Designing a minibinder against a glutathione S-transferase C-terminal domain-containing protein from Pseudomonadota

Target sequence: MAYMVAFEIHPLNNLRVLNRLGTQFDADDDAVAQWFVHWVTATFDPLEAMLAGSRETGQFCHGDAPTLADICLYSQIWNNQRFSIPIETWPTIARIFSDLDGLPGFRNAAPPNQPDAE

Starting binder sequence: MTEKERKLQFAREAIAEFLENLAEIARIIDELRADGDADPAILRYEEQAFGVVQEQLAIMRRFRRRVEAQ

Modelled complex:
Amino acid sequence: MAYMVAFEIHPLNNLRVLNRLGTQFDADDDAVAQWFVHWVTATFDPLEAMLAGSRETGQFCHGDAPTLADICLYSQIWNNQRFSIPIETWPTIARIFSDLDGLPGFRNAAPPNQPDAE
Amino acid sequence: MTEKERKLQFAREAIAEFLENLAEIARIIDELRADGDADPAILRYEEQAFGVVQEQLAIMRRFRRRVEAQ
């Protein structure tokens, strides 16, 4: 279980590294925007197919209790807001996000609700 | 550190991490293939994830080469 959760997030986790590459070290702003859309789509499309088709998917990514995969997914969806990427492209992901957002632990940890969110 | 040195350090660290990701995903794929009851949707995802991380690695290697040529 823990291995599956951790490895399922590698492409998602790596978006943070690629974002830093684009914003801090590669200064073409239009290319950076296309870059983020490309990589978010490349990681979310396979993830949506798995979540929609797997018998392990429940209310959340793996069953009916949140796991590390849900934490990473929730955080990445907030980052996607900077790119104006519509979540409706991925209906299973959108439903899981909605269920996670209904949990106080996730909602209170969301970037806009953090104590240092200025 | 110079800007070039910072870029090279960033690239080296990312490349090492992505190579570890690929090794871990490859192990998971081998385990899933050996498991007669493995969820096919999970196996297909892991195979796709391997390809995505390979492409991410290639991007970082091209970046490193570009910085080295400066």

All structures and effects on binding described here are computed predictions rather than measurements.

1. The first mutant has serine in place of Ala34, a residue in the binder's first helix with no stable target contact. Predicted binding is essentially unchanged. Serine finds no partner either, which probably explains the result, and the starting design remains the running best.

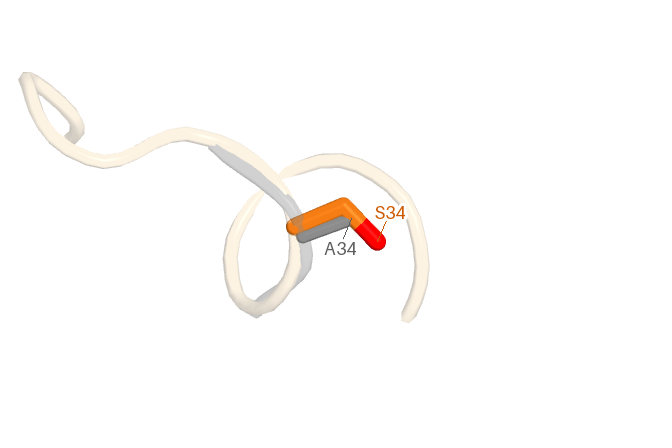
Serine (orange) in place of binder Ala34 (gray), with no target residue, otherwise shown in blue, near enough to be drawn. Throughout, dashed lines are the polar contacts of just the one model drawn; the text follows the consensus of the predictions, so the two can differ.

2. Next comes threonine in place of Asp39, in the loop between the binder's helices. The aspartate lies against target Ser54 and Arg55, hydrogen bonding to the serine and to the arginine's backbone. The mutation is predicted to diminish binding sharply and is dropped. The mutant cannot be placed reliably on the target, so its contacts are unknown. A branched, neutral threonine may be unable to reproduce the carboxylate's hydrogen bonds.

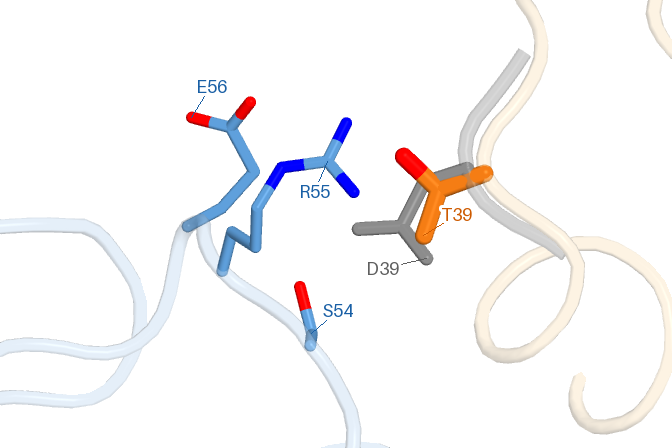
Threonine in place of binder Asp39, with target Ser54, Arg55 and Glu56.

3. This mutant combines phenylalanine in place of Lys7 and glutamine in place of Asn21, both in the first helix, with glutamine in place of Ala41 in the second. On the target, Phe25 touches the lysine, His10 and Asn14 hydrogen bond to the asparagine, and Gly53 and Ser54 meet the alanine. The predicted effect is strongly negative, and the starting design stays. No dependable binding arrangement emerges. Glutamine might crowd the space that suits Ala41, but no single mutation can be blamed.

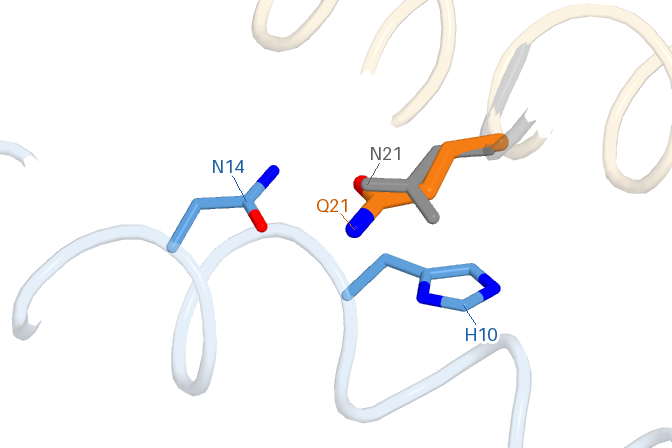
Glutamine in place of binder Asn21, overlaid on the earlier design's pose, with target His10 and Asn14.

4. The second helix receives tyrosine in place of Glu46, whose negative charge sits near that of target Glu8. In silico, the mutant is about level with the running best and is not kept. The tyrosine rests against target Phe7. Trading charge repulsion for an aromatic contact looks favorable, so the contacts do not explain the lack of gain.

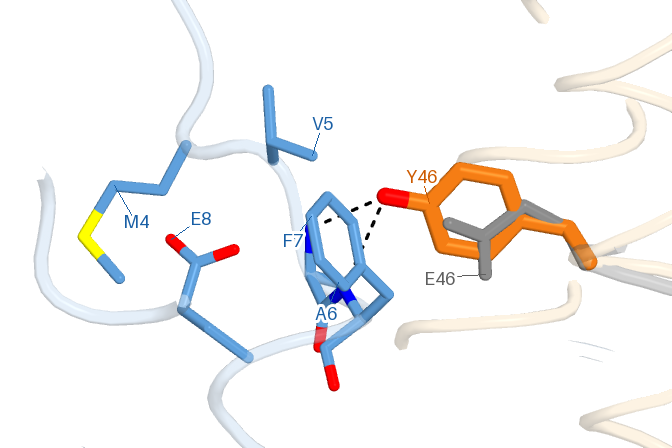
Tyrosine in place of binder Glu46, with target residues Met4 through Glu8.

5. Further along that helix comes tyrosine in place of Gln48, which leans on target Pro46. This mutant underperforms in silico and is set aside. Tyrosine still meets the proline, but binder Ile42 loses contact with target Met4. The rigid ring may shift how the helix sits.

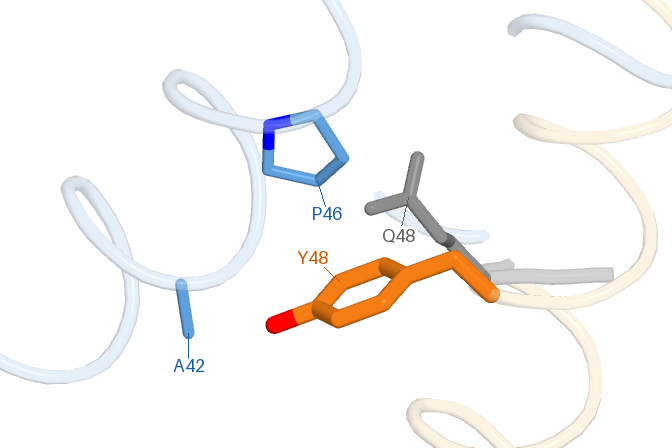
Tyrosine in place of binder Gln48, with target Ala42 and Pro46.

6. The second helix now takes leucine in place of Ile42, isoleucine in place of Gln56 and tyrosine in place of Ile59. Ile42 touches target Met4, Met50 and Glu56, while Ile59 touches target Trp39. Gln56 hydrogen bonds to the target's Asn14 and Pro11 backbone and lies against its Leu18 and Trp39. Together the mutations are predicted to diminish binding, and none is kept. Of the isoleucine's partners, Leu42 retains only target Met50. Ile56 touches target Asn14, Leu18 and Trp39 without hydrogen bonding, and Tyr59 meets target Trp35 instead of Trp39. Losing the glutamine's polar bonds is a plausible cost, though the other mutations may contribute.

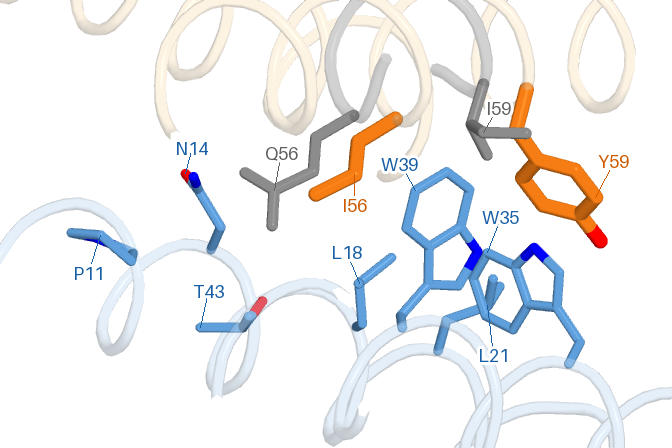
Isoleucine in place of binder Gln56 and tyrosine in place of Ile59, with target residues including Pro11, Asn14, Trp35 and Trp39.

7. Near the end of the second helix, the mutation is asparagine in place of Arg66, which forms a salt bridge with target Asp26. The predicted effect is positive, and this mutant becomes the running best. Asn66 has no lasting target contact, so the contacts do not account for the gain. Exposed salt bridges often contribute little, because water competes for both charges and a long side chain must give up mobility.

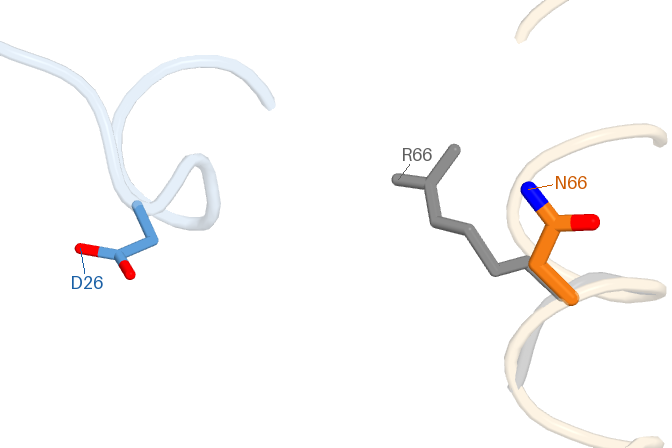
Asparagine in place of binder Arg66, with target Asp26.

8. This mutant pairs valine in place of Leu32, in the first helix, with serine in place of Gln56. In the running best, the leucine touches target Tyr3, and the glutamine hydrogen bonds to target Asn14 while contacting Leu18 and Trp39. The pair underperforms in silico and is discarded. Valine keeps the leucine's contact, and serine keeps target Asn14 and Leu18 but misses Trp39. Binder Asn21 and Glu24 also lose hydrogen bonds to target Asn14 and His10, respectively. Serine may be too short for this site, although its effect is not isolated.

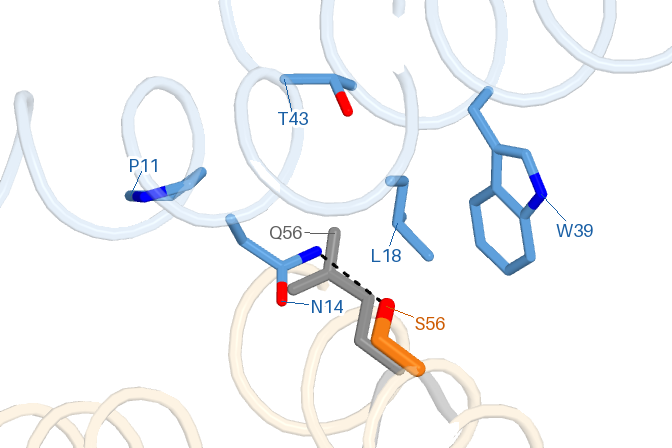
Serine in place of binder Gln56, with target Pro11, Asn14, Leu18, Trp39 and Thr43.

9. Each helix changes here, with serine in place of Phe18 in the first and arginine in place of Phe63 in the second. Phe18 covers target Asn14 and Val17, and Phe63 contacts target Leu21. Binding is predicted to diminish, so both phenylalanines stay. Ser18 hydrogen bonds to target Asn14, and Arg63 lies along target Leu21 and Phe25. Target Val17 loses contact with binder positions 10 and 18, though it gains binder Met60. Polar side chains probably cover this hydrophobic surface less well than aromatic rings.

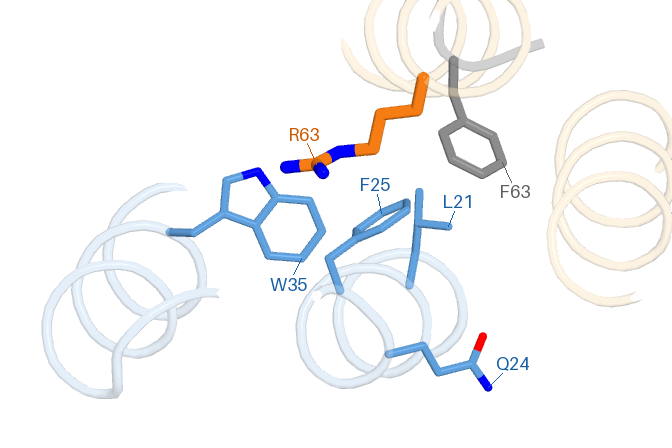
Arginine in place of binder Phe63, with target Leu21, Gln24, Phe25 and Trp35.

10. The binder's loop takes glutamate in place of Asp39, the hydrogen-bond partner of target Ser54 and the Arg55 backbone. The predicted effect is negative, and aspartate is retained. Glutamate preserves those bonds and adds a salt bridge to target Arg55, but it sits near the like charge of target Glu56. Binder Ala41 and Ile42 lose their respective contacts with target Ser54 and Glu56. Taken with the threonine mutant, this suggests that the site needs a carboxylate at aspartate's shorter reach.

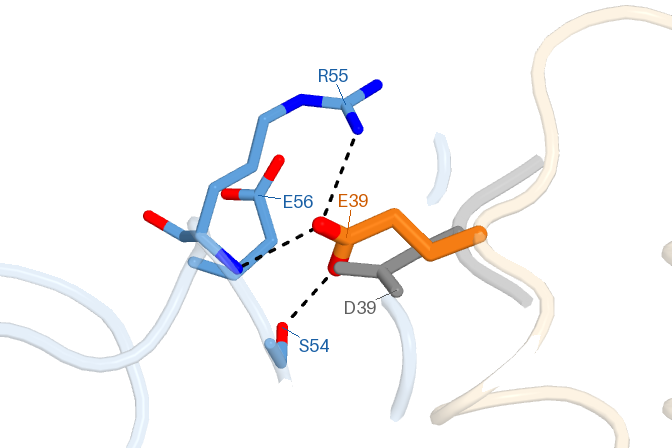
Glutamate in place of binder Asp39, with target Ser54, Arg55 and Glu56.

11. The next mutant carries glutamine in place of Glu46 and alanine in place of Ile59, both in the second helix. In the running best, the glutamate touches target Phe7 and the isoleucine touches target Trp35 and Trp39. The combination outperforms in silico and becomes the running best. Gln46 keeps the same partner, while Ala59 only grazes the tryptophans. Either less crowding beside those rings or less negative charge near target Glu8 could be responsible, although removing that charge with tyrosine brings no gain in mutant 4.

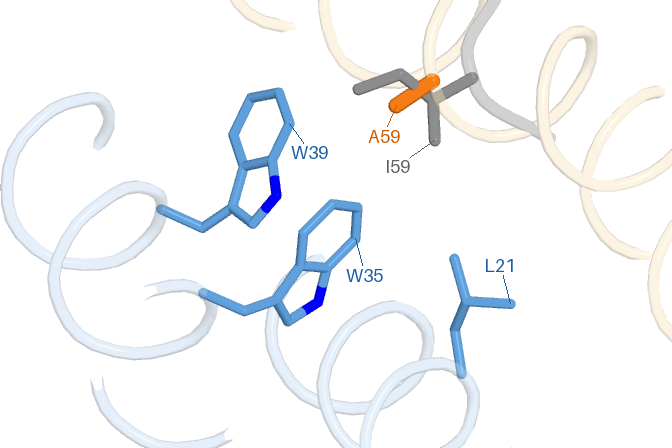
Alanine in place of binder Ile59, with target Leu21, Trp35 and Trp39.

12. Now the binder has arginine in place of Gln48, the second-helix neighbor of target Pro46. The predicted effect is neutral, and glutamine stays. Arginine maintains the proline contact, and binder Ile28 picks up target Phe7. A flexible, polar side chain can apparently do the same job here with or without a positive charge.

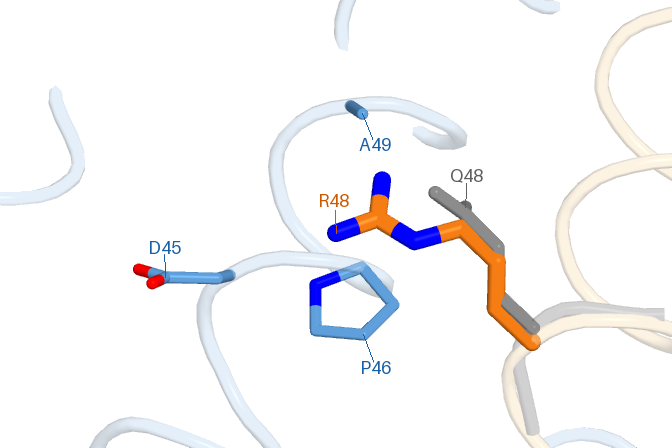
Arginine in place of binder Gln48, with target Asp45, Pro46 and Ala49.

13. Tyrosine in place of Gln48 returns on the current running best, where the glutamine still touches target Pro46. Once again it is predicted to diminish binding and is dropped. The proline contact persists, so the contacts offer no explanation. Since the long arginine is tolerated, the ring's stiffness and shape are likelier causes than length.

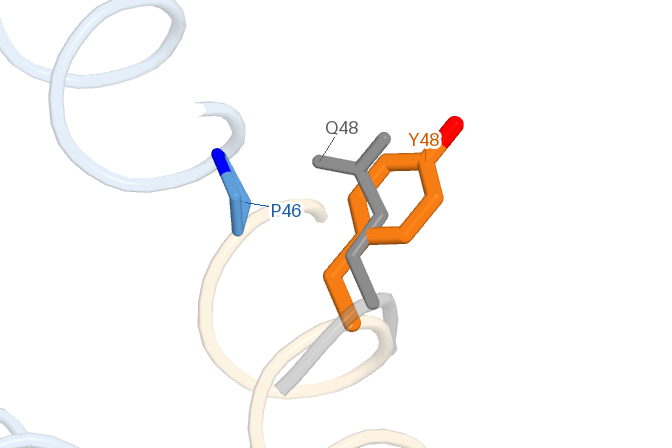
Tyrosine in place of binder Gln48, with target Pro46.

14. The first helix receives glutamate in place of Asn21, which hydrogen bonds to target His10 and Asn14. Predicted binding holds about steady, leaving the running best unchanged. Glutamate keeps the bond to Asn14 and touches His10 without bonding to it. This suggests that the bond from this position to the histidine is dispensable.

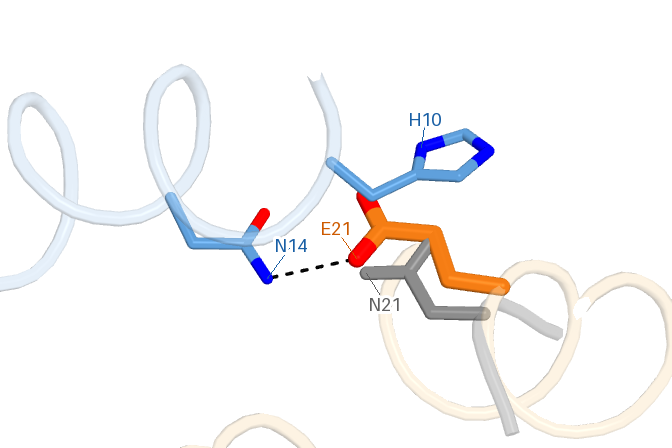
Glutamate in place of binder Asn21, with target His10 and Asn14.

15. This mutant has glutamine in place of Asn21, serine in place of Ala34 and, in the second helix, threonine in place of Arg44. Only the asparagine engages the target, through His10 and Asn14. The set is predicted to boost binding and is carried forward as the running best. Gln21 touches target His10 and hydrogen bonds to Asn14, Ser34 and Thr44 make no stable contact, and binder Tyr45 gains target Ile9. The source of the gain is unclear, since Ser34 alone is neutral in mutant 1 and the others are never isolated. The result does suggest that Gln21 is not by itself behind the loss in mutant 3.

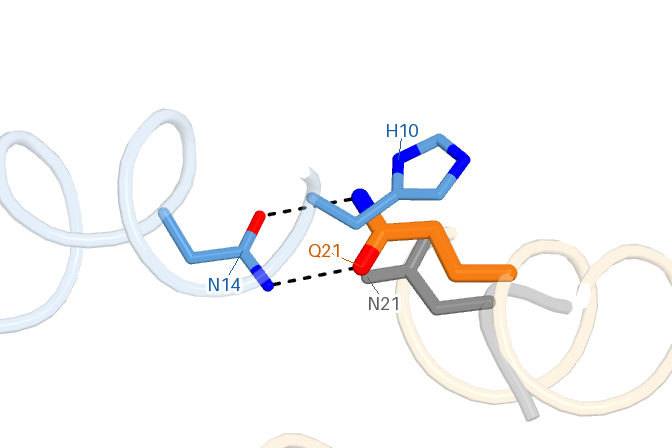
Glutamine in place of binder Asn21, with target His10 and Asn14.

16. The second helix takes leucine in place of Ala59, which lightly brushes target Leu21, Trp35 and Trp39. The mutant underperforms by a wide margin in silico, so alanine stays. Leucine contacts these residues more fully, but binder Gln56 loses its hydrogen bond to the target's Pro11 backbone, and binder Tyr45 loses target Ile9. The added bulk may wedge the helix out of position. That reading fits the earlier combinations, in which tyrosine here accompanies a loss and alanine a gain.

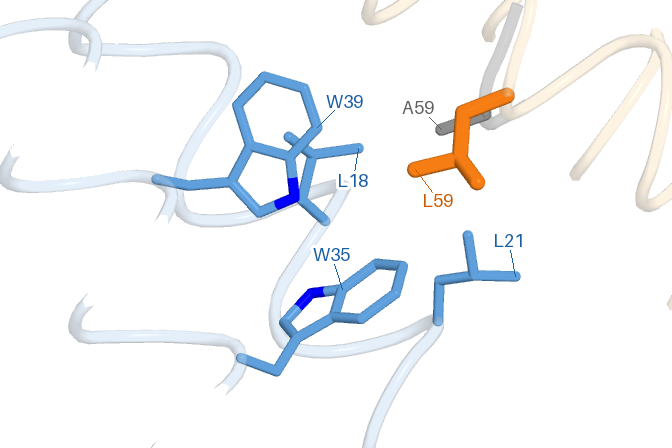
Leucine in place of binder Ala59, with target Leu18, Leu21, Trp35 and Trp39.

17. Glycine in place of Ala38, in the loop, comes with arginine in place of Gln56. The alanine just reaches target Arg55, while the glutamine bonds to the target's Asn14 and Pro11 backbone and rests on its Leu18 and Trp39. The predicted effect is strongly negative, and neither is kept. Gly38 has no stable contact. Arg56 hydrogen bonds to target Asn14, Thr43 and the Trp39 backbone, but no longer to Pro11. Binder Ala49 also loses that proline, and binder Glu24 loses its bond to target His10. Arginine may make its new bonds at the expense of the overall fit, or glycine may loosen the loop.

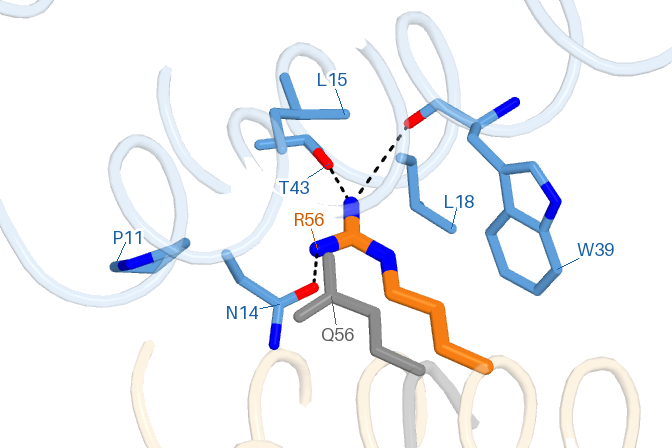
Arginine in place of binder Gln56, with target Pro11, Asn14, Leu15, Leu18, Trp39 and Thr43.

18. The first helix has glutamine in place of Glu31, a residue with no persistent target partner. The mutant performs about as well as the running best in silico and is not adopted. Glutamine makes no stable contact either, so the charge here probably matters little.

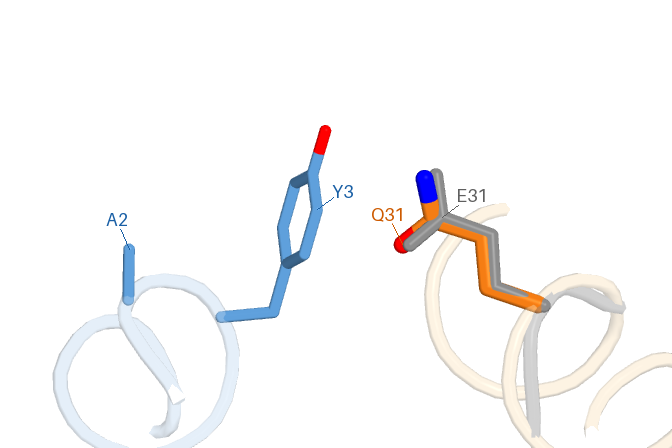
Glutamine in place of binder Glu31, with target Ala2 and Tyr3.

The best design overall is mutant 15, which far outperforms the starting design in silico. It carries Asn66 from mutant 7, Gln46 and Ala59 from mutant 11, and its own Gln21, Ser34 and Thr44.

Final binder sequence: MTEKERKLQFAREAIAEFLEQLAEIARIIDELRSDGDADPAILTYQEQAFGVVQEQLAAMRRFRRNVEAQ

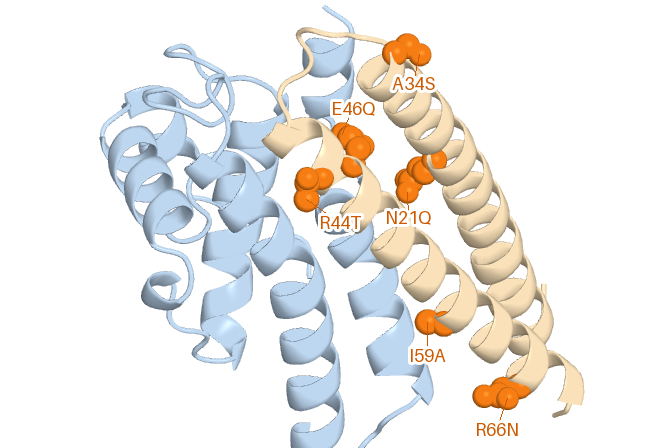
The final complex, with the target in pale blue, the binder in pale orange and side chains that differ from the start as orange spheres.

Against this target, the predictions favor polar side chains of the right length at the hydrogen-bonding sites. The clearest case is binder Asp39, whose short carboxylate meets target Ser54 and the Arg55 backbone, and for which neither threonine nor glutamate substitutes. Binder Gln56 links the target's Asn14 and Pro11 backbone, and every mutant replacing it underperforms, though always alongside other mutations. Binder position 21 is more forgiving, accepting asparagine, glutamate or glutamine as a partner for target Asn14, while nearby binder Glu24 bonds to target His10.

Around these bonds, the predictions favor hydrophobic cover. Binder Phe10 and Phe18 lie over target Val17, and binder Phe63 over target Leu21 and Phe25. Binder Ile42 and Tyr45 meet the patch around target Met50, while binder Ala49, Val52 and Val53 surround target Pro11. Most of these roles rest on the modelled structure alone. Position 59, facing target Trp35 and Trp39, does best with a small residue, and position 48 with a flexible polar one.

The predictions argue against bulk at binder position 59, tyrosine at 48, and polar replacements for Phe18 and Phe63 together. They also give no reason to pursue salt bridges to target Asp26 or Arg55, or any new local contact that disturbs the fit elsewhere.